The binder, a nanobody, covers a surface of a Fis family transcriptional regulator from Arthrobacter where a helix lies beside strands and loops. The helix presents nonpolar side chains followed by acidic ones, while the strands mix leucines with polar and charged residues.

Target sequence: MSPAYREVMRWDALFDDLEAQLESAATRGQENEIRERTRVEQSRLTLVQRLTGHLDRPLGVTTRGGRSLTGLLTTVGSAWIAVLVEGRSIIVPLQSLSSVRGLGRGVGQPLTGVGARLGLGSALRALSRDRAQVSIWLIAPAARTTGVIDRVGADFLDLGLAGPGDGRRGTAMRDLLTVPFASIDTLDAATTPE

Starting nanobody: QVQLVESGGALVQPGGSLRLSCAASGFTSPIRFVRWYRQAPGKEREWVAGMRVIRSRISYEDSVKGRFTISRDDARNTVYLQMNSLKPEDTAVYYCNVLADRDYWGQGTQVTVSS

The two are predicted to dock like this:
């Protein structure tokens, strides 16, 4: 089994844990909701609600960094989604989306409680605790950088820049790259470029 | 060696039912998703139904929801698509797809709905 496939399986497990938290919060918050059409006026419909109605369905997304992804929508957080492309989970912040293709007519329920608090930082903290090697595509200037997430703040992360698979932190204070969430186009496991 | 073998395609009248099977063998990696696609003549292949294996989360394309049911028999390592209330527009070659370490595709089985 290749090292790249082993990382894909680790990412699957991490996202399964995050999805379980999201599903538990949704179940607790949505008991006795009657009909989706009776709850939401069209003018108040959010993109998150549109996306949540299409979990595990194919979609295409175009990002502000100019990337096109076609895959399965596997996770919807309050400010991010995960798209499974050729076996790999790619995190896309909602603010990075330029367009989405392939949504049907369904609408999901609003995220509430714990689900509303599972923002991009929550997903990134899970990756940081796992010490996952990640690849980050930046919006502008377009660039790709690879490292281990060292810290996740409220609206930024620190990426420890090291050689592939090493995750060294010995000189991390001078080798850190600070990335605002607003600069992230997509983020995935550190593997060969697409 | 991984193999996916679809079966159950047939000619059926509108309103009829069919059950497609996809026998999976030779997988050494965990199966993550099982899906059905179809391709009508002159059209692009389209997704029909899917199941995330770990939590058995199921989804359907809007035009088949309520008529088609995806299921899995773990003991036989087989995926099914029960198709009820078939319409002429359901005529297509139906493909089984399994995502494990990568996507695997079957050869397809022909479904024809005609009076």
């Amino acid at each position: 089994m290749s090292p790249a496939y082993r990382e894909v399986m680790r990412w699957d497990a991490l996202f399964d844990d995050l999805e379980a938290q999201l599903e538990s919060a949704a179940t607790r918050g949505q008991e006795n909701e009657i009909r989706e059409r009776t709850r939401v006026e069209q003018s108040r419909l959010t993109l998150v609600q549109r996306l949540t109605g299409h979990l595990d369905r194919p979609l295409g997304v175009t990002t502000r960094g100019g990337r096109s992804l076609t895959g399965l929508l596997t996770t919807v957080g309050s400010a991010w989604i995960a798209v499974l492309v050729e076996g790999r989970s790619i995190i896309v912040p909602l603010q990075s989306l330029s367009s989405v293709r392939g949504l049907g007519r369904g609408v999901g329920q609003p995220l509430t409680g714990v689900g509303a608090r599972l923002g991009l930082g929550s997903a990134l903290r899970a990756l940081s605790r796992d010490r996952a090697q990640v690849s980050i595509w930046l919006i502008a200037p377009a660039a790709r950088t690879t490292g281990v997430i060292d810290r996740v703040g409220a609206d930024f992360l620190d990426l420890g820049l090291a050689g592939p698979g090493d995750g060294r932190r010995g000189t991390a204070m001078r080798d850190l790259l600070t990335v605002p969430f607003a600069s992230i186009d997509t983020l995935d496991a550190a593997t060969t470029p697409e | 060696q991984v193999q996916l073998v679809e079966s159950g395609g047939a000619l059926v009248q509108p309103g009829g039912s069919l059950r497609l099977s996809c026998a999976a063998s030779g997988f050494t990696s965990p199966i993550r998703f099982v899906r059905w696609y179809r391709q009508a003549p002159g059209k692009e292949r389209e997704w029909v139904a899917g199941m995330r294996v770990i939590r058995s989360r199921i989804s359907y394309e809007d035009s088949v929801k309520g008529r088609f049911t995806i299921s899995r028999d773990d003991a036989r390592n087989t995926v099914y698509l029960q198709m009820n209330s078939l319409k002429p527009e359901d005529t297509a070659v139906y493909y089984c797809n399994v995502l494990a370490d990568r996507d695997y595709w079957g050869q397809g089985t022909q479904v024809t709905v005609s009076s």

Residues are numbered sequentially along each chain, not by an antibody scheme. All structures and binding effects here come from computation, not from measurement. Each variant is made from, and compared with, the working design, meaning the best one so far.

## Positions 33 and 101

What happens when F33E in CDR1 is paired with D101E in CDR3? The pair is computed to be strongly unfavorable. Beforehand, the binder's Phe33 rests against target Leu72 and Leu84, and its Asp101 against target Tyr5. Afterward, the binder cannot be placed reliably on the target. A carboxylate is probably a poor substitute for an aromatic ring beside leucines, though neither substitution is tested alone.

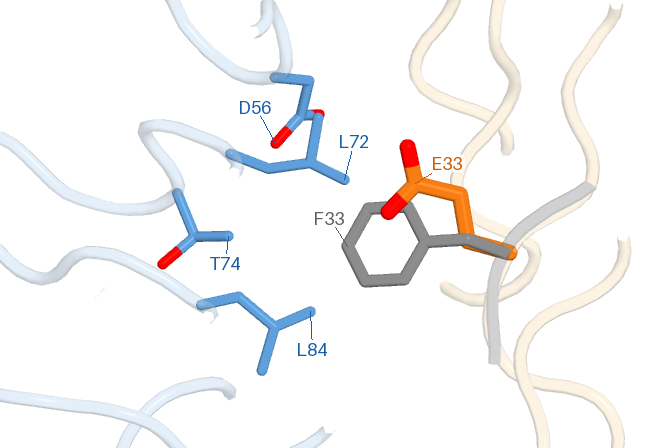
F33E laid onto the earlier design's pose near target Leu72 and Leu84, with the old side chain gray, the new one orange and target residues blue. Each close-up shows one of several predicted models, with close polar atoms joined by dashes; the text follows the consensus of the predictions, so the two can differ.

## Positions 52 and 99

How does the binder respond to R52S in CDR2 with L99E in CDR3? The computed effect is highly unfavorable. Its Arg52 forms salt bridges with target Asp16, Glu19 and Asp56 and a hydrogen bond to the Thr74 backbone, while its Leu99 lies against target Leu84 and Gly87. The variant has no dependable binding arrangement. Removing a positive charge among acids and adding a negative one beside a leucine could both contribute.

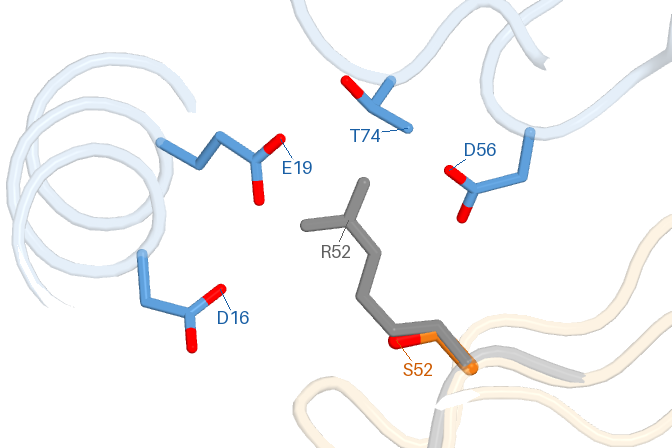
R52S laid onto the earlier design's pose, with target Asp16, Glu19, Asp56 and Thr74.

## Positions 29 and 55

What do S29F in CDR1 and R55K in CDR2 do together? They are computed to be favorable, and both enter the working design. The binder's Phe29 meets target Tyr5 as serine did, but offers more nonpolar surface. Its Lys55 keeps the arginine's salt bridges to target Glu19 and Glu23, loses a hydrogen bond to the Asp16 backbone, and leans on Glu19 instead of Glu23. Elsewhere, binder Phe33 gains contact with target Asp56, while binder Arg32 and Arg57 each give up a contact. This variant cannot divide the credit between the substitutions.

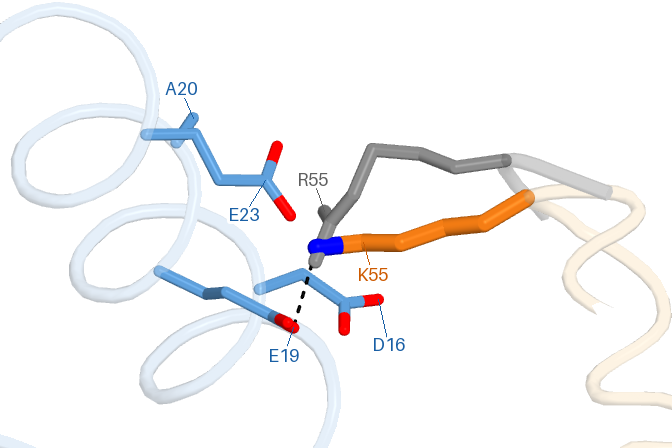
R55K beside target Asp16, Glu19, Ala20 and Glu23.

## Position 56

Does S56D in CDR2 make a difference? It is computed to be about neutral and is not kept. Neither serine nor aspartate at this binder position touches the target steadily, which may be why the added charge matters little.

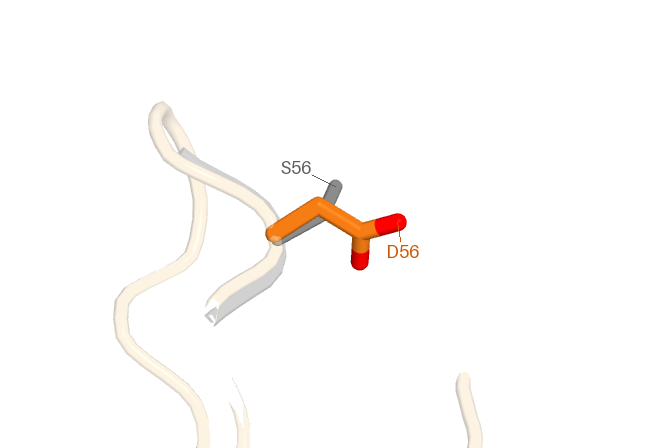
S56D, with no target residue close enough to be drawn.

## Position 99

What comes of L99M in CDR3? This substitution is computed to be favorable and is carried forward. The binder's Leu99 now touches only target Leu84, whereas methionine also reaches Glu86 and Gly87. A flexible nonpolar chain may fit this edge of the leucine patch better. The gain comes although binder Asp62 loses its hydrogen bond to the target's Arg105 backbone and binder Asp101 leaves target Tyr5.

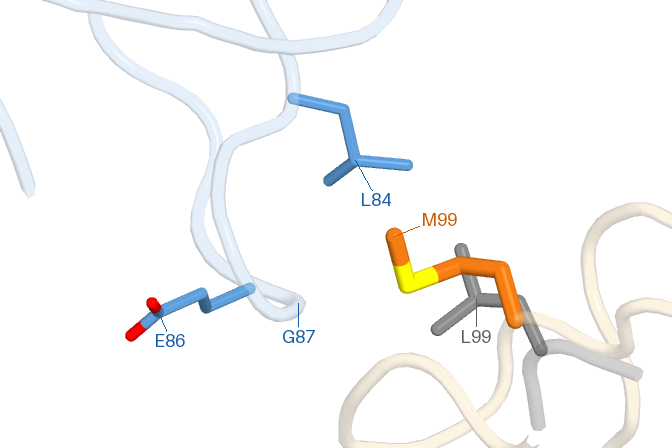
L99M with target Leu84, Glu86 and Gly87.

## Position 102

How does R102Y in CDR3 fare? It is computed to be very unfavorable. The binder's Arg102 only grazes target Glu86 and Gly87, and tyrosine makes no lasting contact. Losing a positive charge near Glu86 might matter, but such faint contacts do not explain so large an effect.

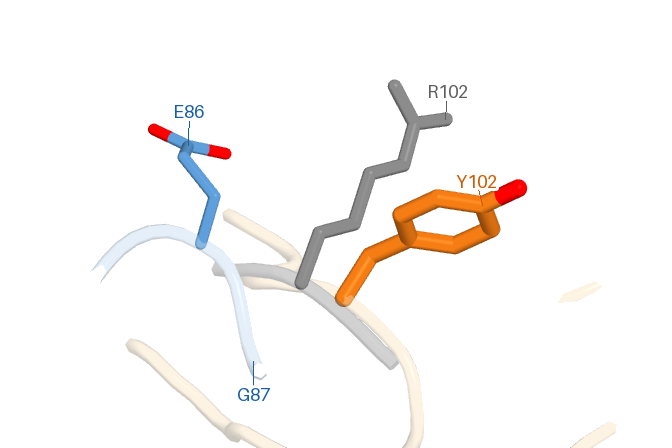
R102Y near target Glu86 and Gly87.

## Position 52

What does R52T do on its own? The result is computed to be strongly unfavorable. The binder's Arg52 links target Asp16, Glu19, Asp56 and the Thr74 backbone, and with threonine no trustworthy complex emerges. A short, neutral side chain presumably can neither span these groups nor offset their charge.

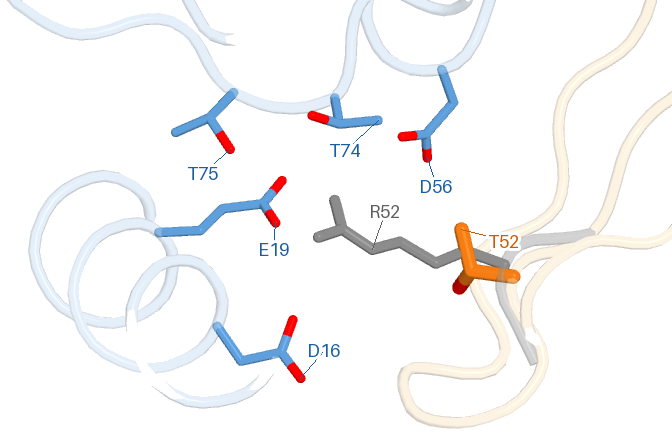
R52T laid onto the earlier design's pose, with target Asp16, Glu19, Asp56 and Thr74.

## Position 29

What follows from F29L? The exchange is computed to be roughly neutral, so phenylalanine stays. Leucine sits against target Tyr5 as the ring does, and binder Asp101 regains contact with that tyrosine. An aromatic ring seems unnecessary here when another sizable nonpolar group takes its place.

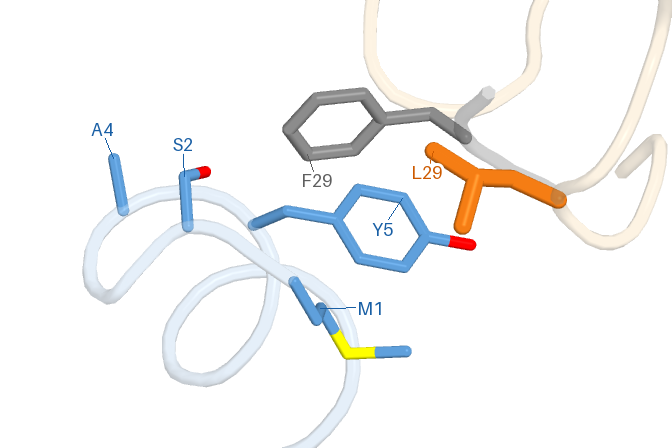
F29L near target Ala4 and Tyr5.

## Position 29 again

And what of F29S, which restores the starting residue? The reversal is computed to be unfavorable. Serine still touches target Tyr5, but neighboring binder Pro30 loses contact with target Met9. Binder Asp62 and Asp101 recover their contacts with target Arg105 and Tyr5, evidently without making up the difference. Taken with the leucine result, this suggests that nonpolar bulk at position 29 helps.

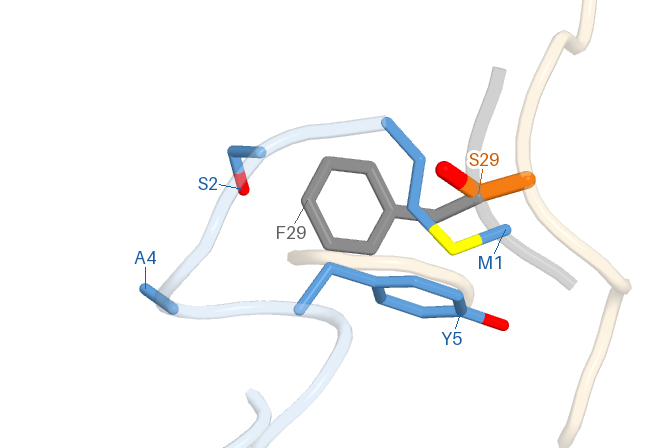
F29S near target Ala4 and Tyr5.

## Positions 55 and 103

What if K55R is combined with D103E in CDR3? Together they are computed to be unfavorable. The binder's Lys55 pairs with target Glu19, whereas arginine pairs with Asp16 and Glu23 and lies against Ala20. Binder Arg52 meanwhile loses its salt bridge to Asp16, so the arginines may be competing. Binder Phe29 gains contact with target Val8, and Glu103 lacks the light touch that Asp103 has on target Glu86. Either substitution could be responsible.

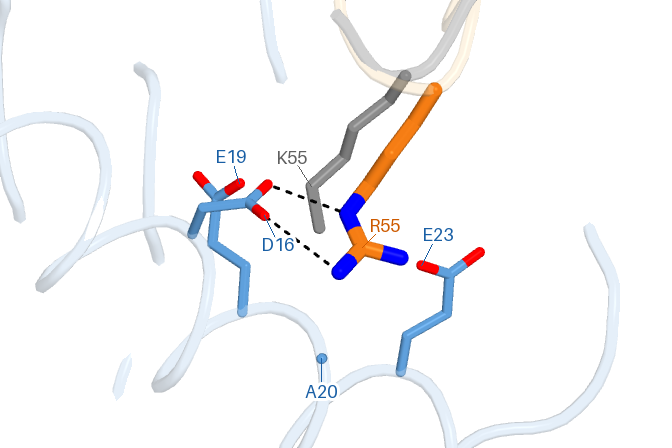
K55R among target Asp16, Glu19, Ala20 and Glu23.

## Leucine at position 52

How does R52L compare with the working design? It is computed to be far less favorable. In place of the binder's Arg52 and its salt bridges to target Asp16, Glu19 and Asp56, there is no well-defined interface. Leucine supplies bulk but no charge or side-chain hydrogen bond, a likely mismatch for an acidic site.

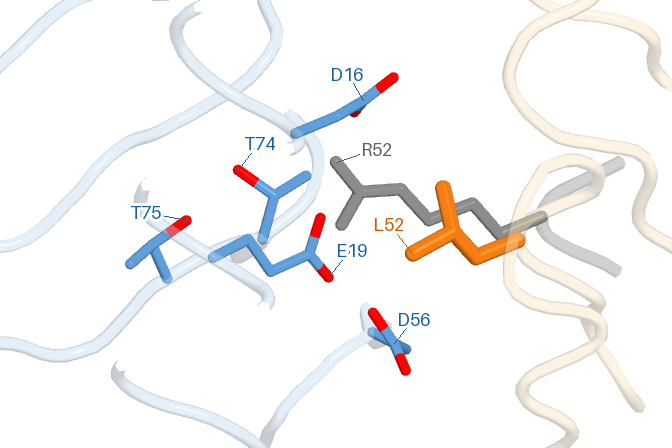
R52L with target Asp16, Glu19, Asp56 and Thr74.

## Position 54

What is the effect of I54S in CDR2? It is computed to be favorable, and serine joins the working design. Both side chains merely brush target Asp16, so the contacts do not account for the gain. A small polar residue may be more comfortable than isoleucine beside a carboxylate.

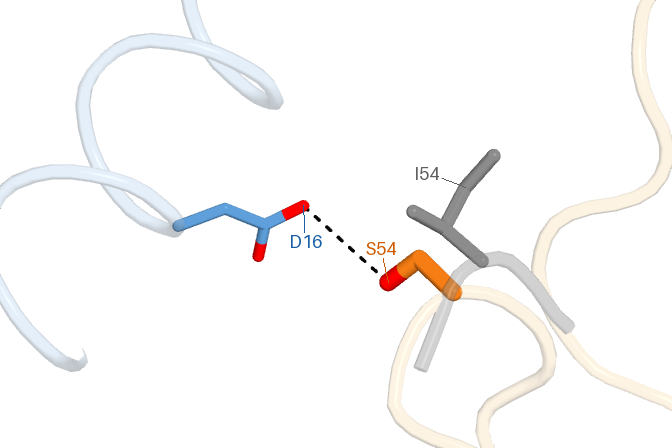
I54S next to target Asp16.

## Positions 52 and 55

What happens with R52F and K55Y, both aromatic replacements? This pairing is computed to be highly unfavorable. The binder's Arg52 bridges target Asp16, Glu19 and Asp56, and its Lys55 pairs with Glu19. With the rings in place, the binding position is uncertain. Losing Arg52 is probably enough, given the single substitutions there, so little is learned about Tyr55.

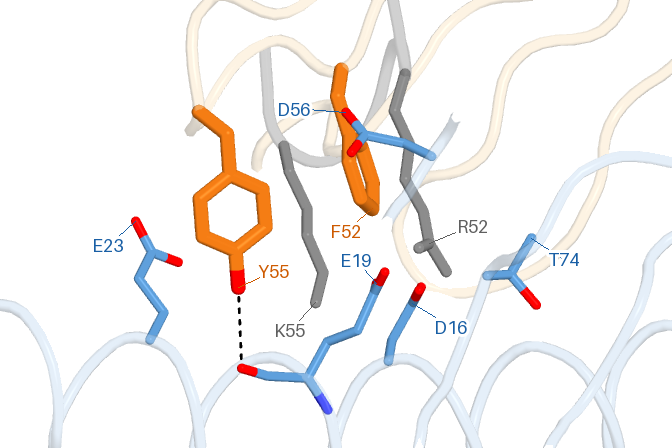
R52F and K55Y with target Asp16, Glu19, Glu23, Asp56 and Thr74.

## Position 34

Does V34L in CDR1 change anything? Its computed effect is essentially neutral, and valine remains. Neither residue has a stable contact with the target. Binder Asp103 no longer sits close to the like-charged target Glu86, but no clear benefit follows.

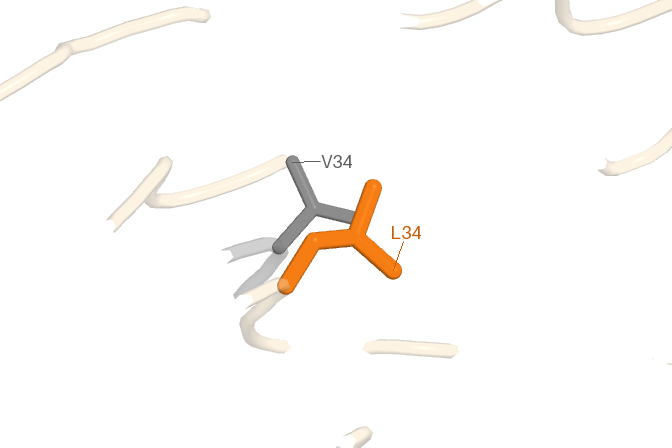
V34L, with no target residue near enough to be drawn.

## Positions 29 and 103

What do F29M and D103Y bring? The combination is computed to be strongly unfavorable. In the working design, Phe29 covers target Tyr5, Val8 and Met9, and binder Asp103 is near target Glu86. The variant finds no convincing placement. Since leucine is tolerated at position 29, Tyr103 may be the problem, but the two substitutions are not separated and the contacts leave the cause open.

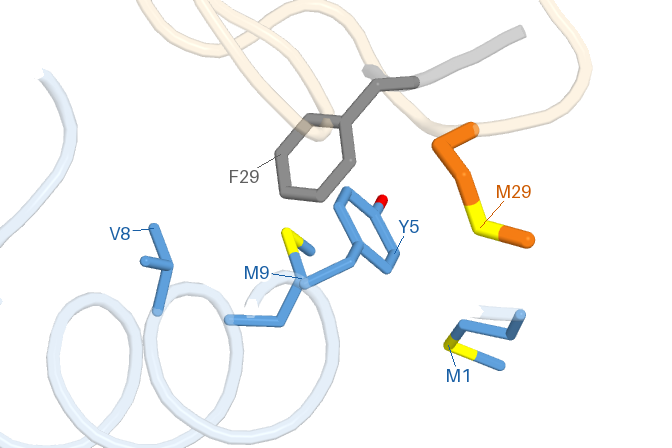
F29M with target Tyr5, Val8 and Met9.

## Positions 58 and 99

How do I58L in CDR2 and M99I in CDR3 work out? They are computed to be favorable, and both are kept. Binder position 58 has no regular target contact before or after. Ile99 retains the methionine's contact with target Leu84 but not Gly87, and binder Phe33 and Arg35 lose contact with target Asp56 and Leu72, respectively. These losses do not explain the gain. A stiffer, branched side chain might suit Leu84, but neither substitution can be credited alone.

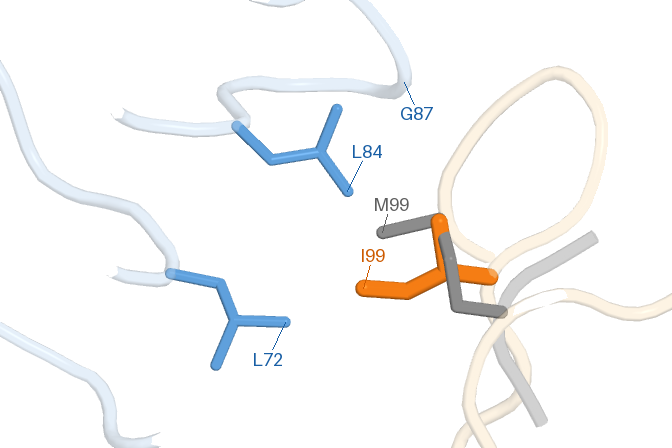
M99I with target Leu72, Leu84 and Gly87.

## Glutamine at position 52

What does the long, polar side chain introduced by R52Q do? It is computed to be very unfavorable. Glutamine only skims target Asp56, and the binder loses arginine's salt bridges to Asp16, Glu19 and Asp56 and its hydrogen bond to the Thr74 backbone. Polarity without charge appears insufficient here.

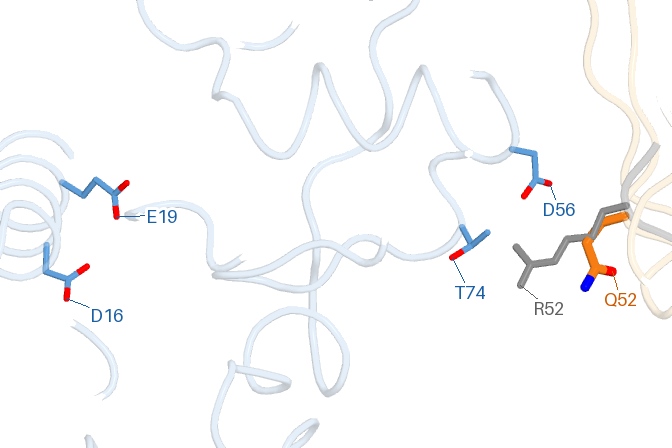
R52Q with target Asp16, Glu19, Asp56 and Thr74.

## What the target wants

The best design overall carries S29F, I54S, R55K, I58L and L99I, the last by way of methionine. It is computed to be far more favorable than the start, with a confidently predicted interface.

Final nanobody: QVQLVESGGALVQPGGSLRLSCAASGFTFPIRFVRWYRQAPGKEREWVAGMRVSKSRLSYEDSVKGRFTISRDDARNTVYLQMNSLKPEDTAVYYCNVIADRDYWGQGTQVTVSS

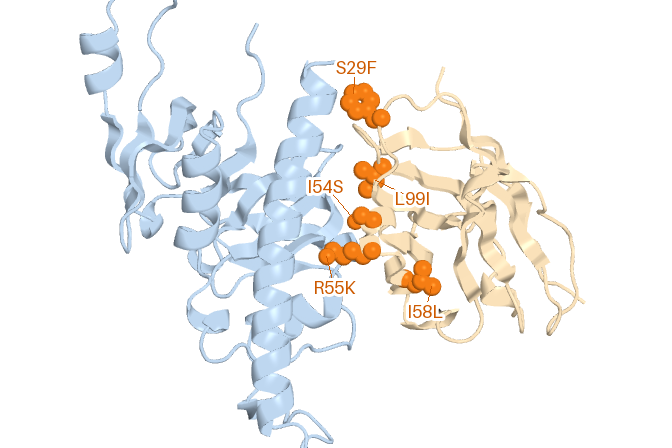
The final complex, with the target pale blue, the binder pale orange and side chains that differ from the start as orange spheres.

The predictions favor positive charge facing the target's Asp16, Glu19, Glu23 and Asp56. Binder Arg52 is central, supported by Arg57 and Lys55, with serine preferred to isoleucine at position 54. Binder Arg32 pairs with target Asp12, and framework residues Trp47 and Asp62 engage target Arg57.

They also favor nonpolar side chains on the nonpolar patches: phenylalanine or leucine at binder position 29 against target Tyr5, Phe33 against target Leu72 and Leu84, and isoleucine or methionine at position 99 against Leu84.

They argue against neutral replacements for binder Arg52, serine at 29 and tyrosine at 102. Glutamate at 33 or 99 and tyrosine at 103 are also best avoided, though these are tested only alongside other substitutions.